Client: What surface does this minibinder cover on its target, a bacterial sugar fermentation stimulation protein homolog?

The target sequence is: MRIDQPLVEGKLVRRYKRFLTDVELPSGEVLVAHCPNTGSLLGCKEEGSPVWLRDTQDPKRKLRHSWQAVKVGETWVNVDTNLPNKVVAEALRDRRIPGLDGYDTVRTEVKYGTNSRIDVLLEDSAGALPPCYVEVKNTTLADGGVARFPDAVTTRGLKHLGELEQVVKDGARAVQFFFVSRGDVTSFEPAGDIDPDYTAGLVSAVKGGVEVVAWSTRVLPDALELDRPLEVRVDGNVVAPLA

The starting binder, 74 residues long, is: VDEGADFDEGDDFSDEEDEKYLILMIEYLEEILEGIAEGDADYVNYDSLRQREDLRYWLRQARRRLREVRRRMQ

Backbone model:
Amino acid sequence: MRIDQPLVEGKLVRRYKRFLTDVELPSGEVLVAHCPNTGSLLGCKEEGSPVWLRDTQDPKRKLRHSWQAVKVGETWVNVDTNLPNKVVAEALRDRRIPGLDGYDTVRTEVKYGTNSRIDVLLEDSAGALPPCYVEVKNTTLADGGVARFPDAVTTRGLKHLGELEQVVKDGARAVQFFFVSRGDVTSFEPAGDIDPDYTAGLVSAVKGGVEVVAWSTRVLPDALELDRPLEVRVDGNVVAPLA
Amino acid sequence: VDEGADFDEGDDFSDEEDEKYLILMIEYLEEILEGIAEGDADYVNYDSLRQREDLRYWLRQARRRLREVRRRMQ
Repeated sequence: MRIDQPLVEGKLVRRYKRFLTDVELPSGEVLVAHCPNTGSLLGCKEEGSPVWLRDTQDPKRKLRHSWQAVKVGETWVNVDTNLPNKVVAEALRDRRIPGLDGYDTVRTEVKYGTNSRIDVLLEDSAGALPPCYVEVKNTTLADGGVARFPDAVTTRGLKHLGELEQVVKDGARAVQFFFVSRGDVTSFEPAGDIDPDYTAGLVSAVKGGVEVVAWSTRVLPDALELDRPLEVRVDGNVVAPLA
Repeated sequence: VDEGADFDEGDDFSDEEDEKYLILMIEYLEEILEGIAEGDADYVNYDSLRQREDLRYWLRQARRRLREVRRRMQ
């Protein structure tokens, strides 16, 4: 997916008040940017780290810049949680995700049930395939080439897994898609030491027929792109690829 | 959206600094909620029941904290 908003380079000063980021520009000016990521950003917020901001160019905004990426060691990591759904939807429309390439209709931010919303809904207009409900999770945490989710306790992530299990019970297909916003990883696992309840929930969802996929990404100056599927490990077992 | 990020993570602000940054946070959250209500395409990714509930929750917390800070400063 192309990113058309102008790139602004700087160094991370701090993330604070959940939504604010101070960035030092090459001029020495400190700019306040929006932080779109409400997670803990464990391992992704070291002071002095190189960062990429995106200039929204919208004069109506109080904060014209949004923090998009951070350099961790030699790797750029996407921290903008608003991008994964767009990248995944574009890839699905282009039929670039094996096991999800049989669908001709891609809808985003779709309401279902009474108070639920799915990130992506895949449909077959011919009616030969059941609807596929795709929940997308941005993943920034990695340890020794292993991507891990979540980076903090996530009761909402656990609730979403329960909703995906219900989708399967209702006769549709459900996918938990881990969008790994970095390229320096070869596998994915749930972070059982950070959120044991989420880990147990993911084990239950897989047993209940929820499919799980994880993809690494290329974080580029002008684009954010899916790179390759990752080996997914849940409860000590490698999860089968999408059918 | 991840839960569990501390509201005050990494904060070592004086009451004067905290007031300033809480005002910025509130203005930003109000901007997003207004953009959603007006159907602004730049905020379409925030237009979900879960995300709007989160934004409203954090707006309430920020406003409550701002009142507490202002009371300490008087």

Consultant: It covers strands and loops rich in lysine and arginine, including the target's Lys17, Arg18, Arg61 and Lys62, along with a hydrophobic patch at Phe19, Leu20 and Leu63. The binder meets them with an acidic opening loop and three helices. All the structures and binding outcomes here come from computation rather than measurement.

Client: How does the mutation Y43F fare?

Consultant: The prediction is essentially unchanged. In helix 2, the binder's Tyr43 rests against the target's Arg61 and hydrogen-bonds to it. Phenylalanine keeps the packing without the bond, which suggests the hydroxyl adds little. The starting design remains the running best.

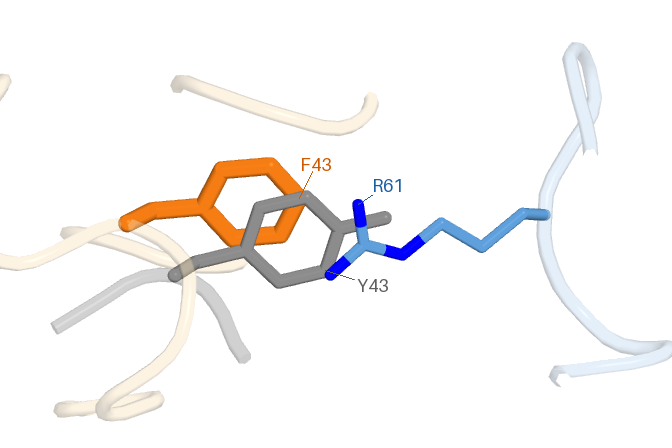
Y43F is shown beside the target's Arg61, with the old side chain gray, the new one orange and target residues blue. Here and below, any dashes link polar atoms that lie close in one sampled model; the text counts only contacts that most of the models share.

Client: What about D2F together with W58Y?

Consultant: That variant is a predicted loss and is dropped. The binder's Asp2, in the opening loop, only grazes the target's Arg18 and Thr154, while Trp58 in helix 3 lies against the target's Arg18 and Phe19. The variant cannot be placed reliably, so its contacts are unknown, and this pair alone cannot tell us which mutation is responsible.

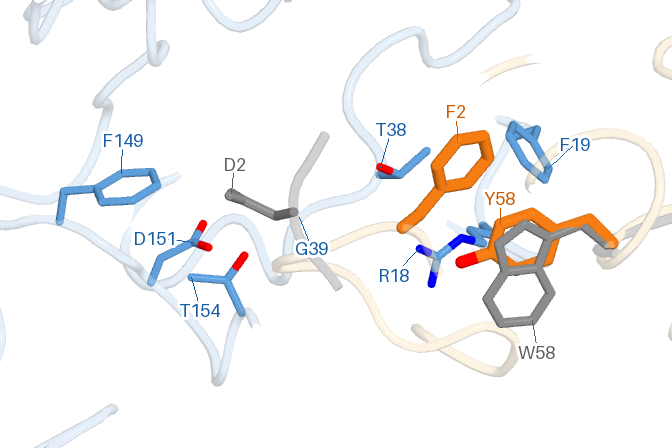
D2F and W58Y are laid onto the earlier pose, near the target's Arg18, Phe19 and Thr154.

Client: And Y21F with D40W?

Consultant: They come out about level with the running best, so neither is kept. In helix 1, Phe21 lies against the target's Tyr16 and Lys17 just as tyrosine does. The binder's loop residue Asp40 forms a salt bridge with the target's Lys60 but also sits near its Asp58, whereas Trp40 finds no lasting partner. Removing an attraction and a repulsion together may roughly cancel out.

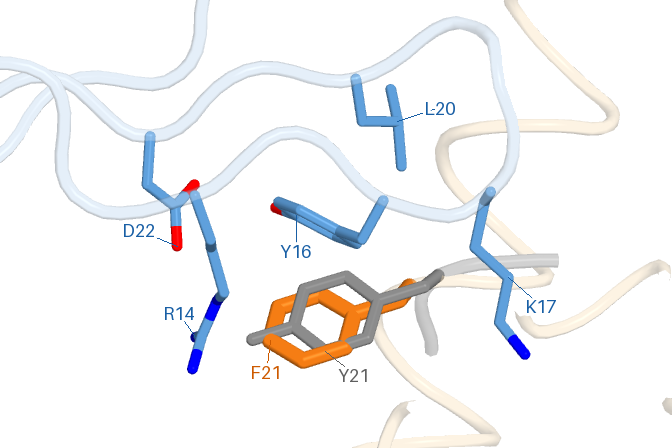
Y21F is shown with the target's Tyr16, Lys17 and Leu20.

Client: What does W58Y do alone?

Consultant: It gives a predicted loss, again without a dependable pose, so it is harmful even without D2F. Tyrosine's smaller ring probably cannot replace the broad surface that tryptophan offers the target's Arg18 and Phe19. The binder keeps Trp58.

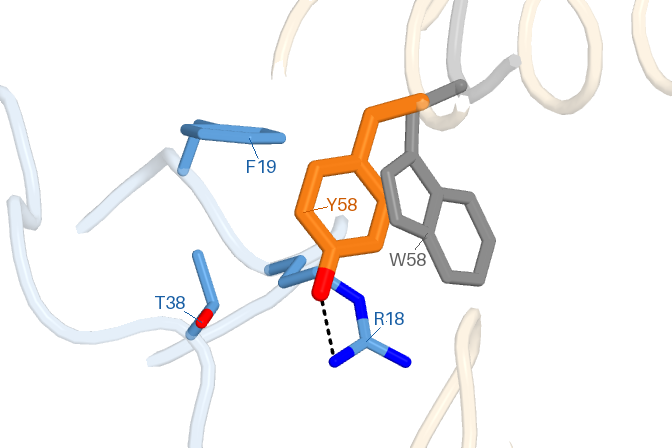
W58Y is shown with the target's Arg18, Phe19 and Thr38.

Client: How about L22Q?

Consultant: A loss is predicted, and leucine stays. The binder's Leu22, in helix 1, leans on the target's Lys17, while the glutamine variant has no trustworthy placement. Lysine has a long hydrocarbon stem beneath its charge, which may suit a nonpolar neighbor better than an amide.

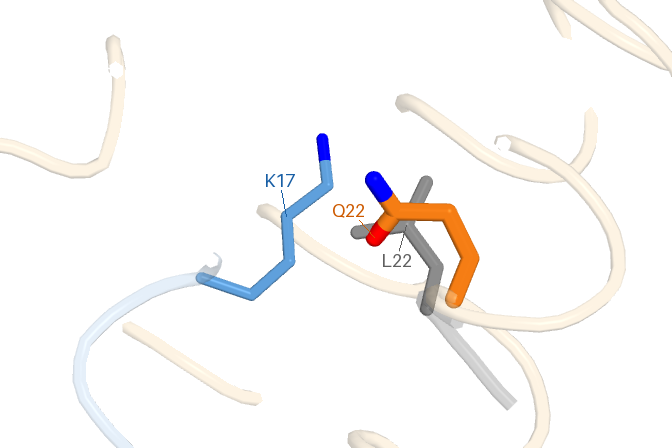
L22Q appears beside the target's Lys17.

Client: What happens with Y21H?

Consultant: This is a predicted gain, and it becomes the running best. The binder's His21 sits against the target's Tyr16 and Lys17, as tyrosine and phenylalanine do. A smaller ring containing nitrogen may suit this spot, but the contacts do not explain the gain; a few elsewhere even disappear.

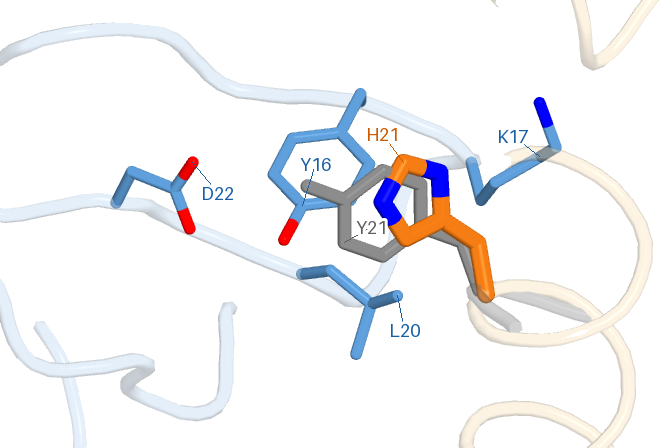
Y21H is shown among the target's Tyr16, Lys17, Leu20 and Asp22.

Client: With His21 in place, what does Y46S do?

Consultant: It makes little predicted difference and is not kept. Tyr46, in binder helix 2, hydrogen-bonds to the target in the starting design but has no stable partner in the running best. Ser46 hydrogen-bonds to the target's Asp119 and, through its backbone, to Glu109. Such bonds may only repay the cost of taking polar groups out of water.

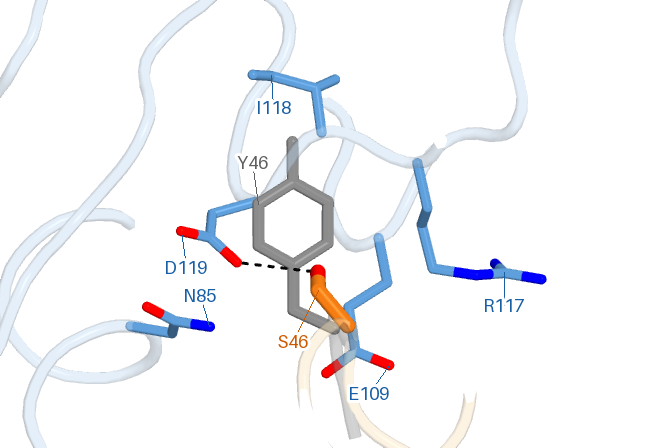
Y46S is shown near the target's Glu109 and Asp119, with the old binder laid onto the new pose.

Client: And Y46R?

Consultant: The prediction holds steady, so Tyr46 stays. Neither side chain makes a persistent target contact here, consistent with a position that tolerates quite different residues in this design.

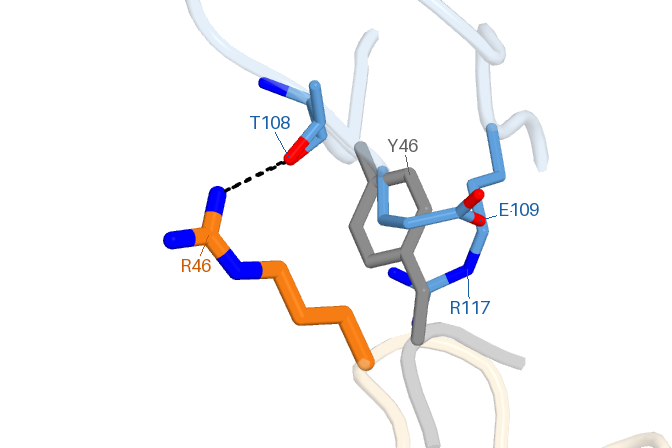
Y46R is shown near the target's Glu109 and Arg117, with the old binder laid onto the new pose.

Client: How does Q51H compare?

Consultant: It is roughly a tie, and glutamine is retained. The binder's Gln51, in helix 3, hydrogen-bonds to the target's Asn82, which histidine only brushes. That bond appears dispensable.

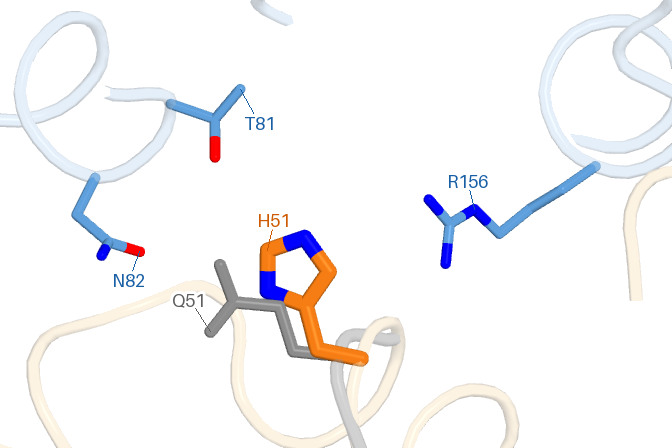
Q51H appears with the target's Thr81, Asn82 and Arg156.

Client: What about D47Y?

Consultant: It brings a large predicted gain and joins Y21H in the running best. In the loop between binder helices 2 and 3, Asp47 scarcely reaches the target's Arg156, whereas Tyr47 settles against the target's Asn82. Its neighbors engage too: the binder's Tyr46 packs against and hydrogen-bonds to the target's Asp80, and the backbone of binder Asn45 bonds to the target's Lys86. Replacing a little-used charge with a ring may help seat this whole stretch.

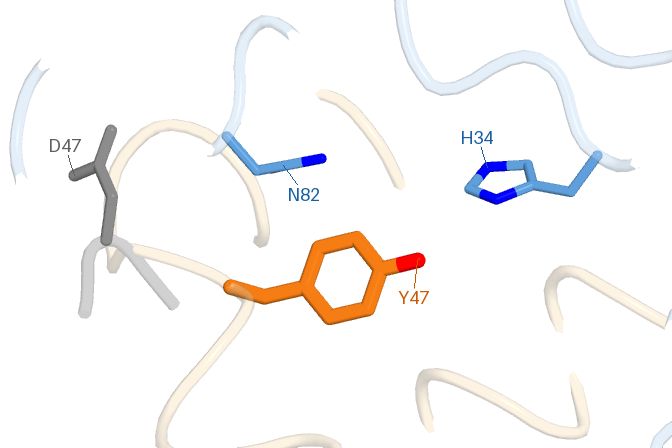
D47Y is shown near the target's His34 and Asn82, with the old binder laid onto the new pose.

Client: What does F7V do on that background?

Consultant: No real change is predicted, so Phe7 remains. Both residues touch the target's Lys17 from the binder's opening loop, suggesting that a smaller hydrophobic group is enough there.

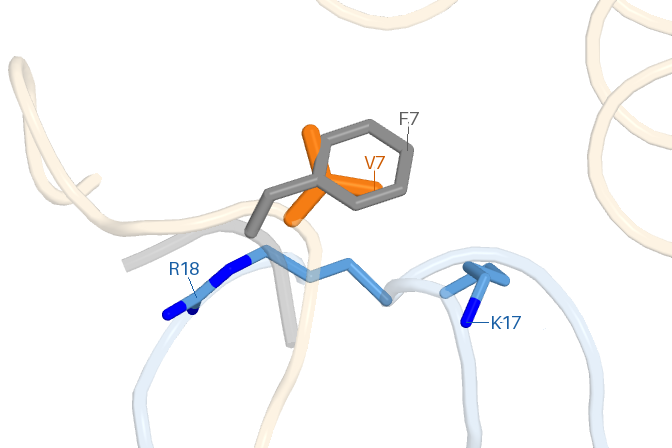
F7V is shown beside the target's Lys17 and Arg18.

Client: And R50E?

Consultant: The charge reversal is about neutral in the prediction and is not carried forward. In helix 3, the binder's Arg50 forms salt bridges with the target's Asp119 and Glu135 and bonds to its Arg117 backbone, but lies near its positive Lys137. Glu50 pairs with the target's Arg156 instead. This patch of mixed charge seems to offer a partner for either sign.

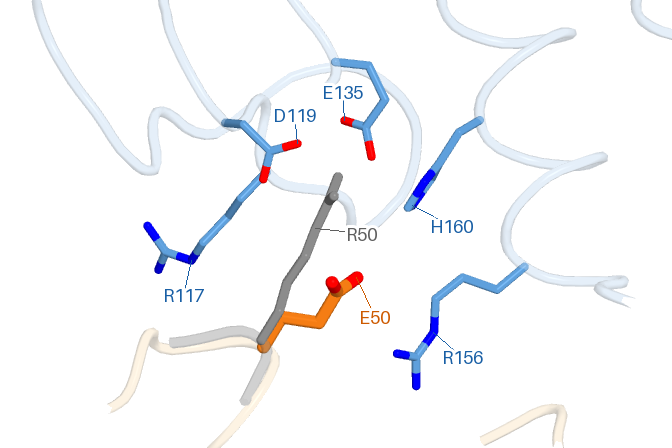
R50E is shown among the target's Arg117, Asp119, Glu135 and Arg156.

Client: How do M25L and Y28L fare together?

Consultant: The pair yields a predicted gain, and both enter the running best. In binder helix 1, Leu25 takes over methionine's contact with the target's Phe19. The binder's Tyr28 touches the target's His34, Lys62 and Leu63 and bonds to the Leu63 backbone; Leu28 keeps only the packing against Leu63. Leucines favor helices and may fit this hydrophobic patch well, though neither mutation can be credited separately. The binder's Tyr47 also loses its contact with the target's Asn82, so that contact seems not to be essential.

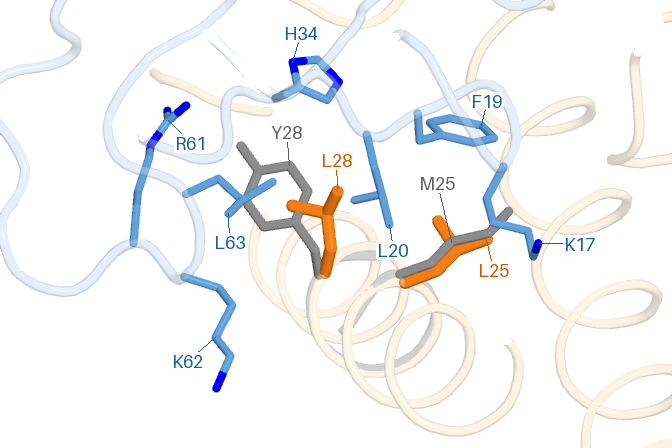
M25L and Y28L are shown with the target's Phe19, His34, Lys62 and Leu63.

Client: What happens with D8N?

Consultant: The prediction hardly moves, and Asp8 stays. This residue in the binder's opening loop forms a salt bridge with the target's Lys17, while asparagine holds no regular contact. The binder's Asp18 also pairs with that lysine, which may make the lost bridge redundant.

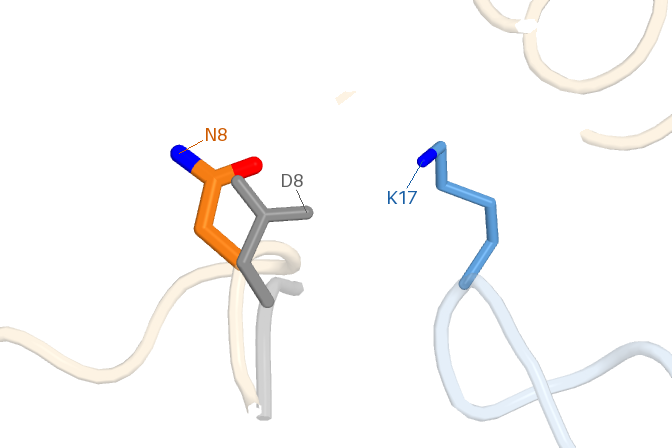
D8N appears beside the target's Lys17.

Client: How about D11L?

Consultant: It shows neither a predicted gain nor a loss, and is set aside. In the same binder loop, Asp11 only skims the target's Arg15 and Tyr16. Leu11 lies against that tyrosine, but the binder's Asp2 and Arg50 lose contacts with the target's Arg156, possibly offsetting the added packing.

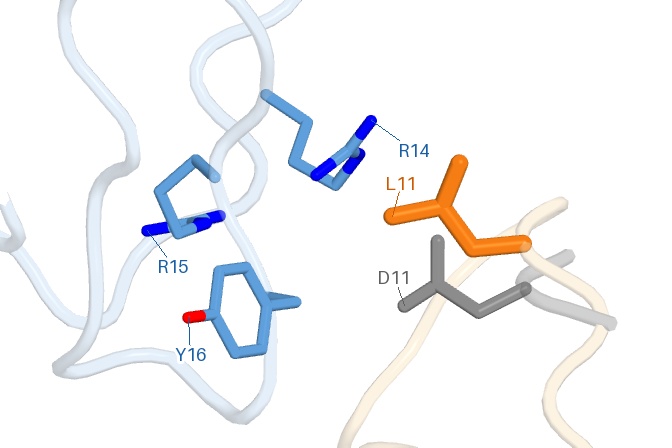
D11L is shown with the target's Arg14, Arg15 and Tyr16.

Client: Which design is best overall?

Consultant: The variant carrying Y21H, M25L, Y28L and D47Y, which shows a large predicted gain over the start and has a confidently modelled interface.

Its sequence is: VDEGADFDEGDDFSDEEDEKHLILLIELLEEILEGIAEGDADYVNYYSLRQREDLRYWLRQARRRLREVRRRMQ

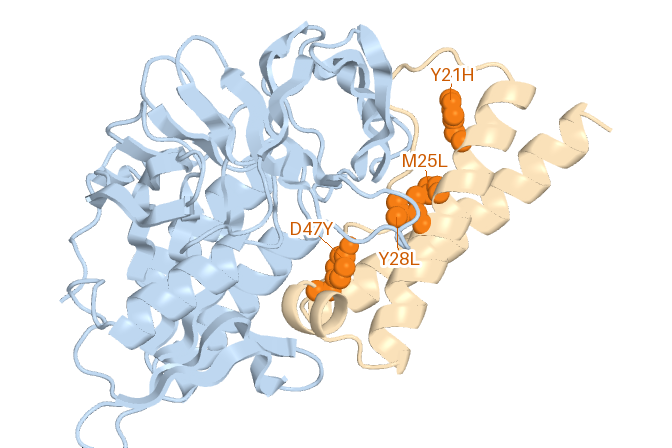
The whole final complex shows the target in pale blue and the binder in pale orange, with side chains that differ from the start as orange spheres.

Client: So what does this target want from a binder?

Consultant: The predictions favor hydrophobic and ring packing amid the target's positive charges. That means binder Trp58 against the target's Arg18 and Phe19, binder Leu22 against its Lys17, and binder His21 against its Tyr16 and Lys17. They also favor leucines at binder positions 25 and 28, taken as a pair, facing the target's Phe19 and Leu63. Tyrosine in place of aspartate at binder position 47 gives the largest single step.

Acidic binder residues complement the target's lysines and arginines, but individual polar contacts at binder positions 8, 43, 50 and 51 appear replaceable, and added contacts at 11 or 46 bring no predicted gain by themselves. The changes to avoid, according to the predictions, are shrinking the binder's Trp58 to tyrosine and trading its Leu22 for polar glutamine.